Scientist: The starting design is a nanobody against a DUF2845 domain-containing protein from Lysobacter.

The target sequence is: MFAFTLLAASSAQAAESYAFGNRVLTVGDTAGKLVELAGSPVHKEPVENKFGAHEAERWEFRRDDKTLLVTIRDGKVYQIDEVY

The starting nanobody is: EVQLLESGGGEVQPGGSLRLSCAASGFTFSFYYMSWYRQAPGKQREWVSTILSSGWTNYAESVKGRFTISRDNAKNTLYLQMSSLRAEDTAVYYCATKVADFDGERLENEEYWGQGTLVTVKP

In silico complex, binder last:
């Protein structure tokens, strides 16, 4: 069965990159580049491992029609999610 | 284990109101965005609204001005206040979230869904 309907109905999509005008943020880029491209996040939340320890942070960036959630681990972009 | 449990569905007349609740457990509720979705018979599941951990909200165009999403982090509960209900709002409503967890060196992202609560707006 084609699962496109469920993915299209989701408020979130994972991506390997995200465009800021003519520049691109890519998984593996530094958190510094993210701040240069997107400014300061409006919110940060911890991401826990299975033992409850803080392993990474999820940074929120508001865009016109969505929120960009970027997971930062070890100072680098680990994952990019677009949430409506 | 993550659990999401919707309640508050029922039958209403056009123009009526309902408040849906979603009780959450098994994760740090305040860290994660929460969403409402709905699925009418024979139709695709569609996004309704999202509330971020920061309190920021967004809505599908079809429900803007009529529905209000909110959360109570102390009670681990998500809400959807529905007003000015129409026949086309008839659907099973689901709450959902995406919980990230590291298992060793790998990030595990899992989508979690409640069982749904039926809202029927009589024609």
């Amino acid at each position: 069965m084609f699962a496109f309907t469920l993915l299209a109905a989701s408020s979130a999509q994972a991506a390997e990159s995200y465009a800021f005008g003519n520049r691109v943020l890519t998984v593996g880029d530094t958190a510094g580049k993210l701040v240069e491209l997107a400014g300061s996040p409006v919110h940060k939340e911890p991401v826990e491992n299975k033992f409850g320890a803080h392993e990474a942070e999820r940074w929120e960036f508001r865009r016109d029609d969505k929120t960009l959630l970027v997971t930062i681990r070890d100072g680098k972009v680990y994952q990019i999610d677009e949430v409506y | 284990e993550v659990q999401l449990l919707e309640s508050g569905g029922g039958e209403v007349q056009p123009g009526g109101s309902l408040r849906l609740s979603c009780a959450a457990s098994g994760f740090t509720f305040s860290f994660y965005y929460m969403s409402w979705y709905r699925q009418a018979p024979g139709k695709q599941r569609e996004w309704v609204s999202t509330i971020l951990s920061s309190g920021w909200t967004n809505y599908a165009e079809s429900v803007k001005g009529r529905f209000t999403i909110s959360r109570d982090n102390a009670k681990n509960t998500l809400y959807l206040q529905m007003s000015s209900l129409r026949a086309e709002d008839t659907a099973v409503y689901y709450c959902a979230t995406k919980v990230a967890d590291f298992d060793g060196e790998r990030l595990e992202n899992e989508e979690y869904w409640g069982q749904g609560t039926l809202v029927t707006v009589k024609p």

How does it sit?

Colleague: These structures and binding effects are computed estimates, which only experiments could confirm. Numbering runs sequentially along each chain, without an antibody scheme.

The binder lies mainly across the target's strands. In CDR1, F31 and Y33 rest against that surface. CDR2 gathers around target H43, E60 and the terminal Y84. CDR3 lays F102 and L107 near target Y78 and forms salt bridges with target K50, R73 and D81. The framework also reaches target A9 and Y84.

Scientist: With that as the reference, what does N58Y do? Binder N58, in CDR2, rests against target Y84.

Colleague: Predicted affinity falls, and the design has no reliable bound arrangement from which to read contacts. Tyrosine could in principle stack on target Y84, but it may be too bulky here.

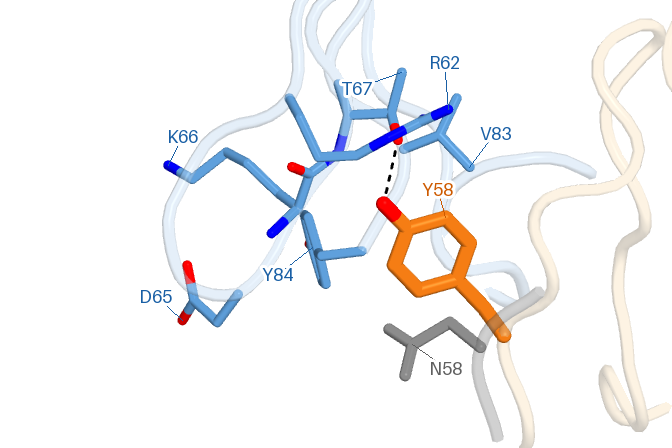
N58Y near target D65 and Y84, with the old side chain gray, the new one orange and target residues blue. Dashes in these pictures mark polar contacts in a single prediction; a bond that most other predictions lack is treated as absent in the text.

Scientist: What about T28I+S53R? In CDR1, T28 grazes target E48. In CDR2, S53 hydrogen-bonds to target H43 and E60 and lies against E45.

Colleague: This is expected to be a weaker binder, and its placement is uncertain. Arginine suits the nearby glutamates in charge, but may not fit where serine makes short hydrogen bonds. Either change could be responsible.

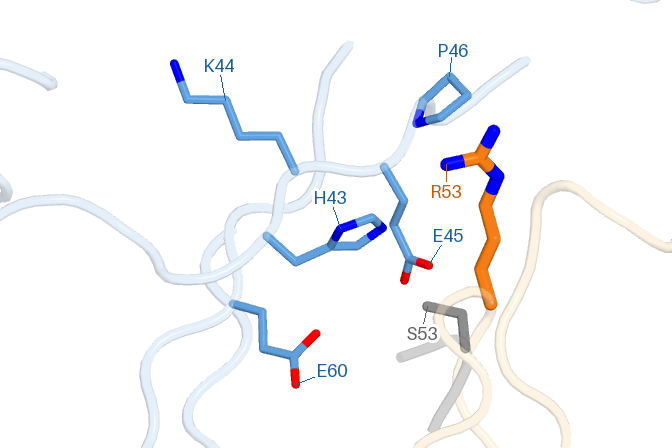
S53R beside target H43, E45 and E60.

Scientist: Binder F31 lies against target P46 and E48. How does F31D fare?

Colleague: Predicted affinity falls, with no dependable pose. Aspartate probably gives up the ring's packing on proline while bringing a negative charge close to target E48.

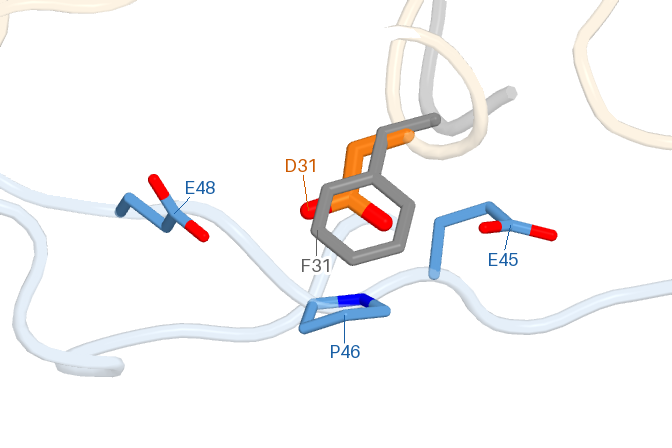
F31D with target E45, P46 and E48.

Scientist: And L52N? That CDR2 leucine sits against target E60 and T67.

Colleague: The design is expected to bind more weakly. Its contacts are unresolved, but asparagine is close to leucine in size, so lost nonpolar surface is a plausible cause. Even polar target residues have carbon atoms for a leucine to cover.

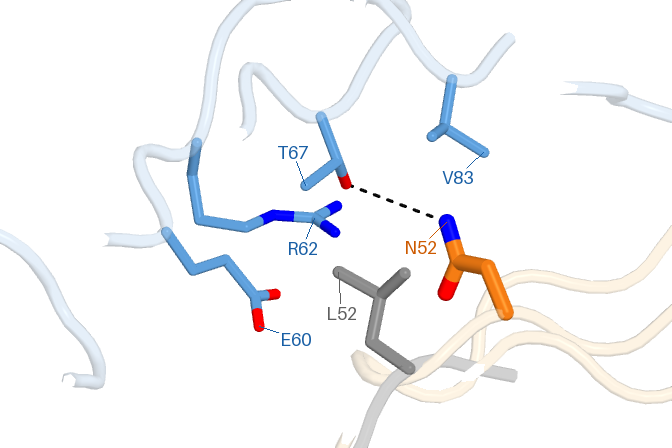
L52N among target E60, T67 and V83.

Scientist: L52Y+S54R replaces the same leucine, along with binder S54, which touches target H43 and hydrogen-bonds to E60. What happens?

Colleague: Predicted affinity falls, and no clear binding mode emerges. Both side chains grow, which may crowd CDR2 against the strands, though their effects cannot be separated.

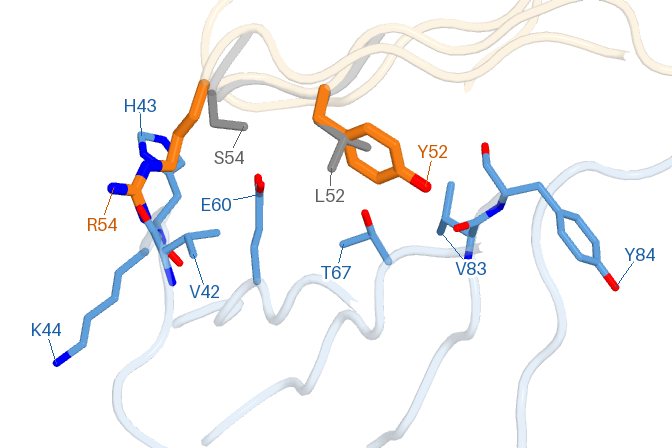
L52Y+S54R laid onto the reference pose, near target H43, E60 and T67.

Scientist: In CDR2, T50 hydrogen-bonds to the backbone of target Y84, the residue that binder N58 leans on. What comes of T50V+N58G?

Colleague: A weaker binder is expected, without a settled pose. Valine lacks threonine's hydroxyl and glycine has no side chain, so the pair may loosen the hold on the target's end.

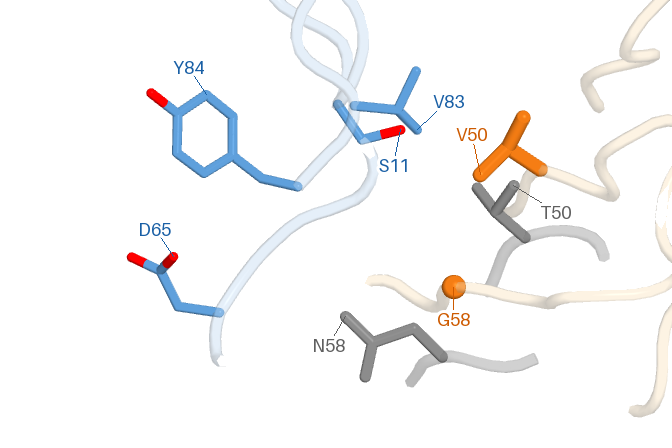
T50V+N58G around target V83 and Y84.

Scientist: How about S54N alone, at the serine that meets target H43 and E60?

Colleague: Predicted affinity falls, leaving the new contacts uncertain. Asparagine can also donate a hydrogen bond, but its extra length may put the donor in the wrong place for target E60.

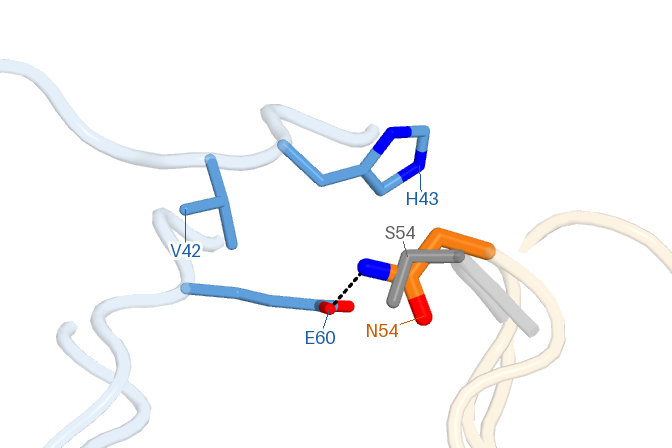
S54N next to target V42, H43 and E60.

Scientist: Binder Y33 covers target L69 and V83. What does Y33H give?

Colleague: It is expected to be a weaker binder and cannot be placed with confidence. Histidine is smaller and more polar, so it probably covers this hydrophobic patch less well.

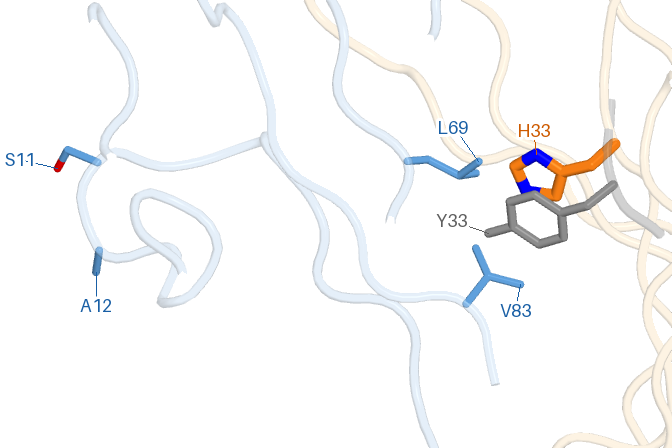
Y33H facing target L69 and V83.

Scientist: Binder F102 nestles among target V47, N49, E55, A56, R73 and Y78, with a backbone-to-backbone hydrogen bond to E48. What about F102R?

Colleague: Predicted affinity falls, so the start remains the reference. There is no trustworthy pose, but a flexible, charged chain seems a poor substitute for the flat ring, especially beside target R73.

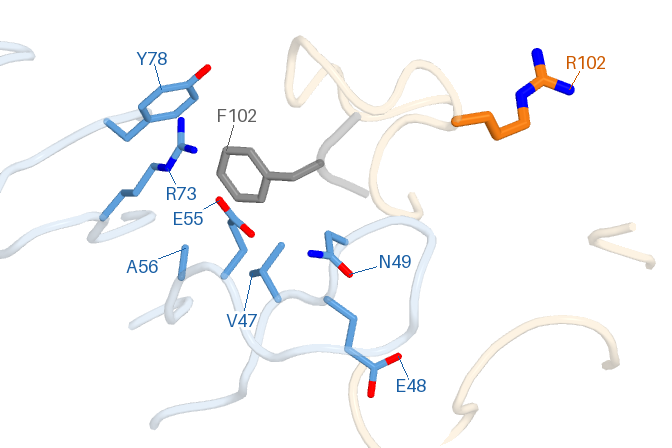
F102R laid onto the reference pose, among target V47, A56, R73 and Y78.

Scientist: Consider F31Y+E105D. Binder F31 is the ring against target P46 and E48, while E105 in CDR3 holds target R73 through a salt bridge and a backbone hydrogen bond.

Colleague: Predicted affinity rises sharply, and this design becomes the reference. Binder Y31 keeps the packing and adds a backbone hydrogen bond to target R58. Binder D105 keeps the links to R73 and adds a backbone hydrogen bond to target Y78. Elsewhere, binder W56 gains contact with target K66, binder D101 loses a hydrogen bond to the backbone of target K50, and binder L107 leaves target Q79.

Both changes preserve the side chain's character, and may let the loops seat better. Neither is tested alone, so the credit belongs to the pair.

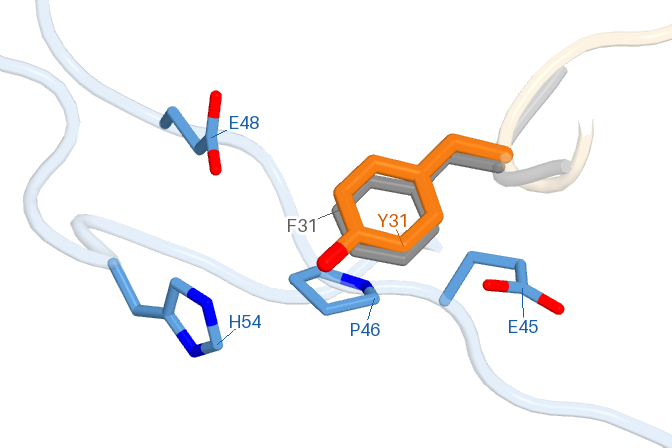
F31Y beside target E45, P46 and E48.

Scientist: From there, what does D105I do to the residue linked to target R73 and Y78?

Colleague: It is expected to make a far weaker binder, with no reliable pose. Isoleucine cannot form the salt bridge that both glutamate and aspartate make, and its branching may also disturb the loop.

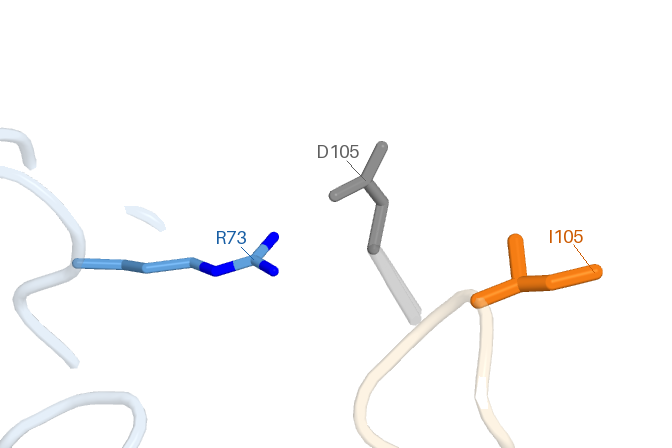
D105I laid onto the reference pose, next to target R73.

Scientist: And Y32D+N58W? In CDR1, Y32 only brushes target R58. Binder N58 rests on target Y84 and now hydrogen-bonds to its backbone too.

Colleague: Predicted affinity falls steeply, and the contacts cannot be assigned. Taken with N58Y, this suggests that large rings suit binder position 58 poorly, although losing the ring at 32 could also matter.

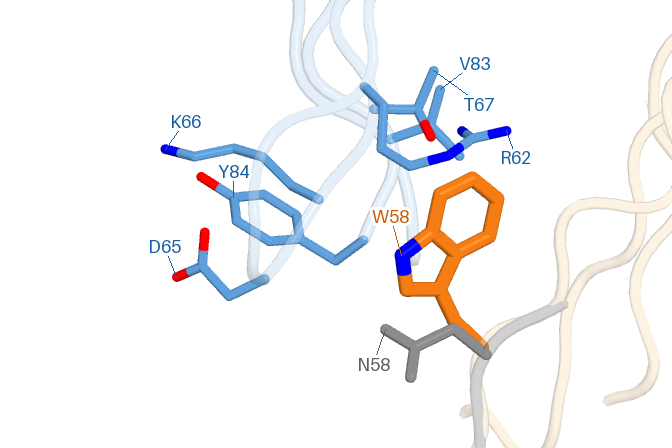
N58W laid onto the reference pose, near target D65, V83 and Y84.

Scientist: In CDR3, D103 lies against target K50 and forms a salt bridge with it, while the backbone of binder G104 hydrogen-bonds to target R73. How does D103I+G104D compare?

Colleague: It is expected to be a weaker binder. Neither new residue keeps a steady contact. Binder L107 regains target Q79, but binder D105 ends up near the like charge of target E55. Moving the acid along by one position apparently fails to replace the bridge, and the loop may also need glycine's flexibility.

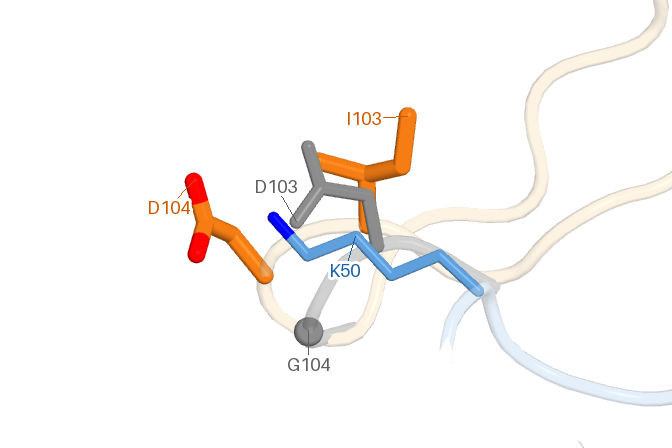
D103I+G104D with target K50.

Scientist: What about L52Y+L107G? Binder L52 touches target E60 and T67, and binder L107 meets target Y78 through packing and a backbone hydrogen bond.

Colleague: Predicted affinity falls a long way, with no convincing placement. Tyrosine may crowd CDR2 while glycine removes packing from CDR3, but the share of each is unknown.

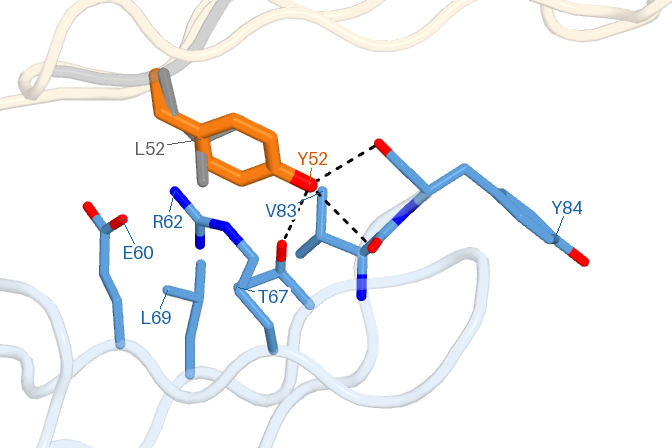
L52Y among target E60, T67, L69 and V83.

Scientist: In the reference, D101 of CDR3 rests on target N49. What follows from D101R?

Colleague: This is expected to be a far stronger binder, and it becomes the reference. The arginine itself only skims target E48 and N49. Elsewhere, binder K98 regains its salt bridge with target D81, and target Q79 gains packing from binder L107 and a hydrogen bond from binder N109. Hydrogen bonds from binder S35 to target S11 and from the L107 backbone to target Y78 disappear.

The arginine's own contacts do not explain so large a gain. A positive charge near target E48 may help, or CDR3 may settle differently.

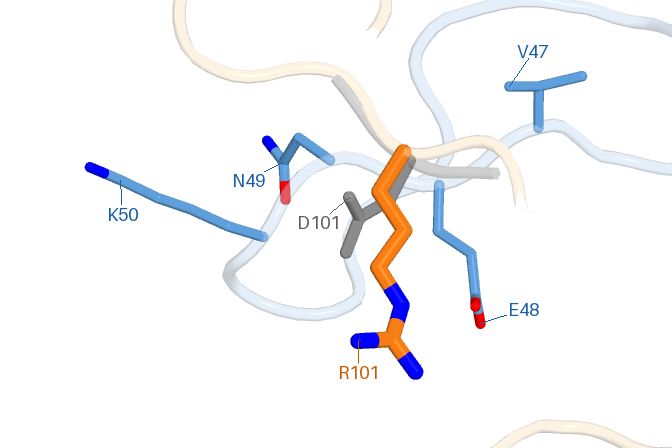
D101R near target E48, N49 and K50.

Scientist: Its neighbour A100 makes only glancing contact with target V47, E48 and R58. What does A100Q do?

Colleague: Predicted affinity rises, and the change is carried into the reference. Binder Q100 hydrogen-bonds to target R58 and D81, and binder Y31 adds packing against target E45. Glutamine probably spans a gap that alanine leaves. Its amide both accepts and donates hydrogen bonds, which suits a site between an arginine and an aspartate.

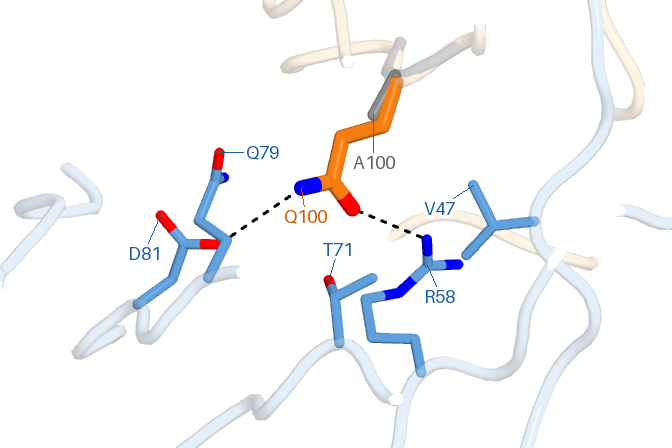
A100Q with target V47, R58 and D81.

Scientist: How about K98L, at the CDR3 lysine paired with target D81?

Colleague: Predicted affinity is about the same, so the reference keeps lysine. Leucine loses the bridge and scarcely reaches target L7, while binder L107 loses contact with target T71. The bridge may be worth little overall, perhaps because binder Q100 also engages D81.

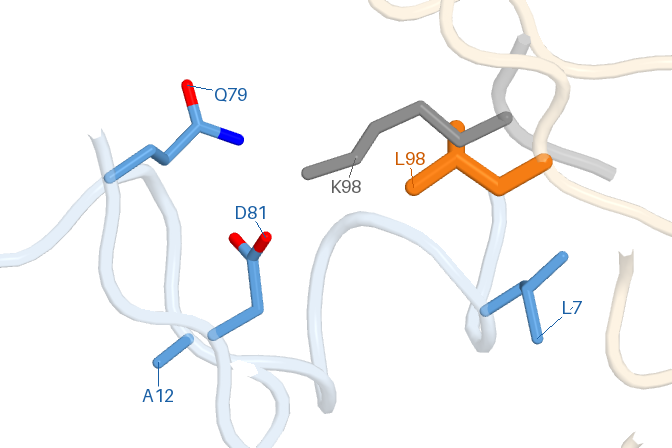
K98L near target L7, Q79 and D81.

Scientist: In this reference, binder S53 simply lies against target E45. And with S53T?

Colleague: The design is expected to bind about as well, and serine stays. Threonine keeps the packing and adds hydrogen bonds to target H43 and E45. These may merely replace bonds to water, which would explain why the added contacts bring no clear gain.

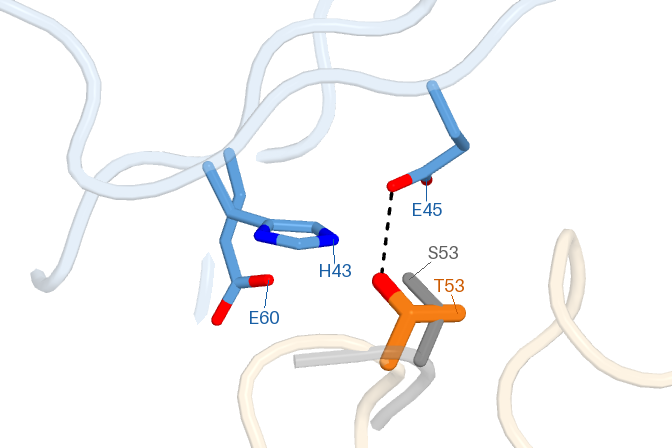
S53T beside target H43, E45 and E60.

Scientist: Binder L52 now lies against target L69 as well as E60 and T67. What does L52N do in this setting?

Colleague: Predicted affinity falls sharply, so leucine stays. Asparagine hydrogen-bonds to target E60 and T67 and still touches E60, but no longer packs against T67 or L69. Target E48 also loses a hydrogen bond from binder T28 and packing from binder Y31. The likely reading, consistent with the earlier L52N, is that new polar bonds cannot repay the loss of a fitted nonpolar side chain.

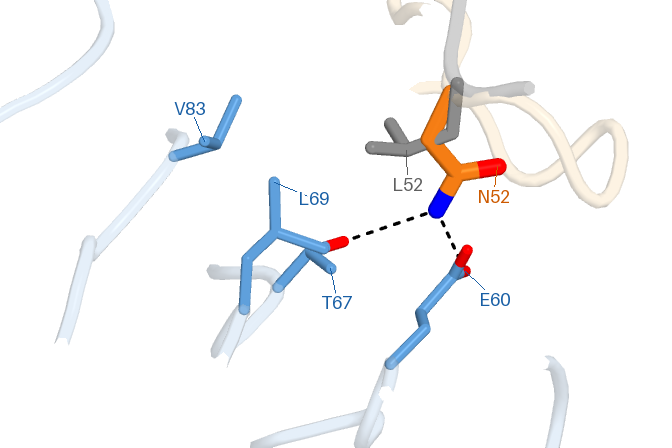
L52N with target E60, T67, L69 and V83.

Scientist: Which design ranks highest overall?

Colleague: The one carrying F31Y+A100Q+D101R+E105D. It is expected to be a far stronger binder than the start, and its interface is predicted with confidence.

Its sequence is: EVQLLESGGGEVQPGGSLRLSCAASGFTFSYYYMSWYRQAPGKQREWVSTILSSGWTNYAESVKGRFTISRDNAKNTLYLQMSSLRAEDTAVYYCATKVQRFDGDRLENEEYWGQGTLVTVKP

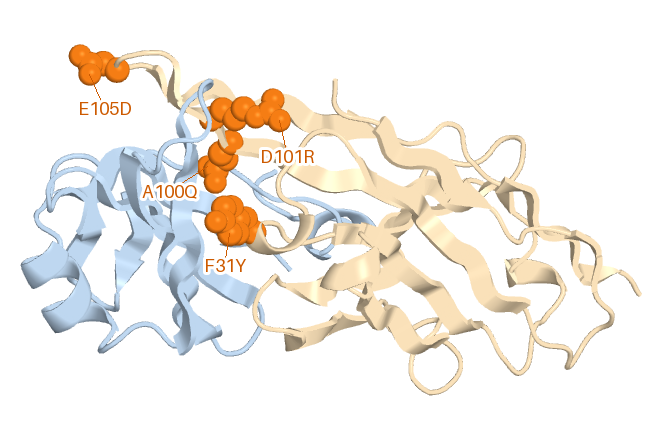
The whole final complex, with the target pale blue, the binder pale orange and the side chains of F31Y+A100Q+D101R+E105D as orange spheres.

Scientist: So what does this target want from a binder?

Colleague: The predictions favor fitted packing across its strands: an aromatic ring at binder 31 over target P46, tyrosine at 33 over target L69 and V83, leucine at 52 against target T67 and L69, and phenylalanine at 102 among target V47, A56 and Y78.

Around that packing, they favor polar groups with the appropriate reach. That means glutamine at binder 100 for target R58 and D81, and an acid at 105 for target R73, with aspartate preferred at least alongside Y31. Arginine ranks well above aspartate at binder 101, despite little direct contact. Small hydroxyl side chains suit binder 53 and 54 near target H43, and asparagine suits 58 beside target Y84. Binder 98 accepts either lysine or leucine.

They disfavor charges in place of the rings at binder 31 and 102, histidine at 33, asparagine at 52 or 54, isoleucine at 105, and bulky replacements in CDR2. They also lean toward keeping binder D103, G104 and L107, though that evidence comes only from paired changes.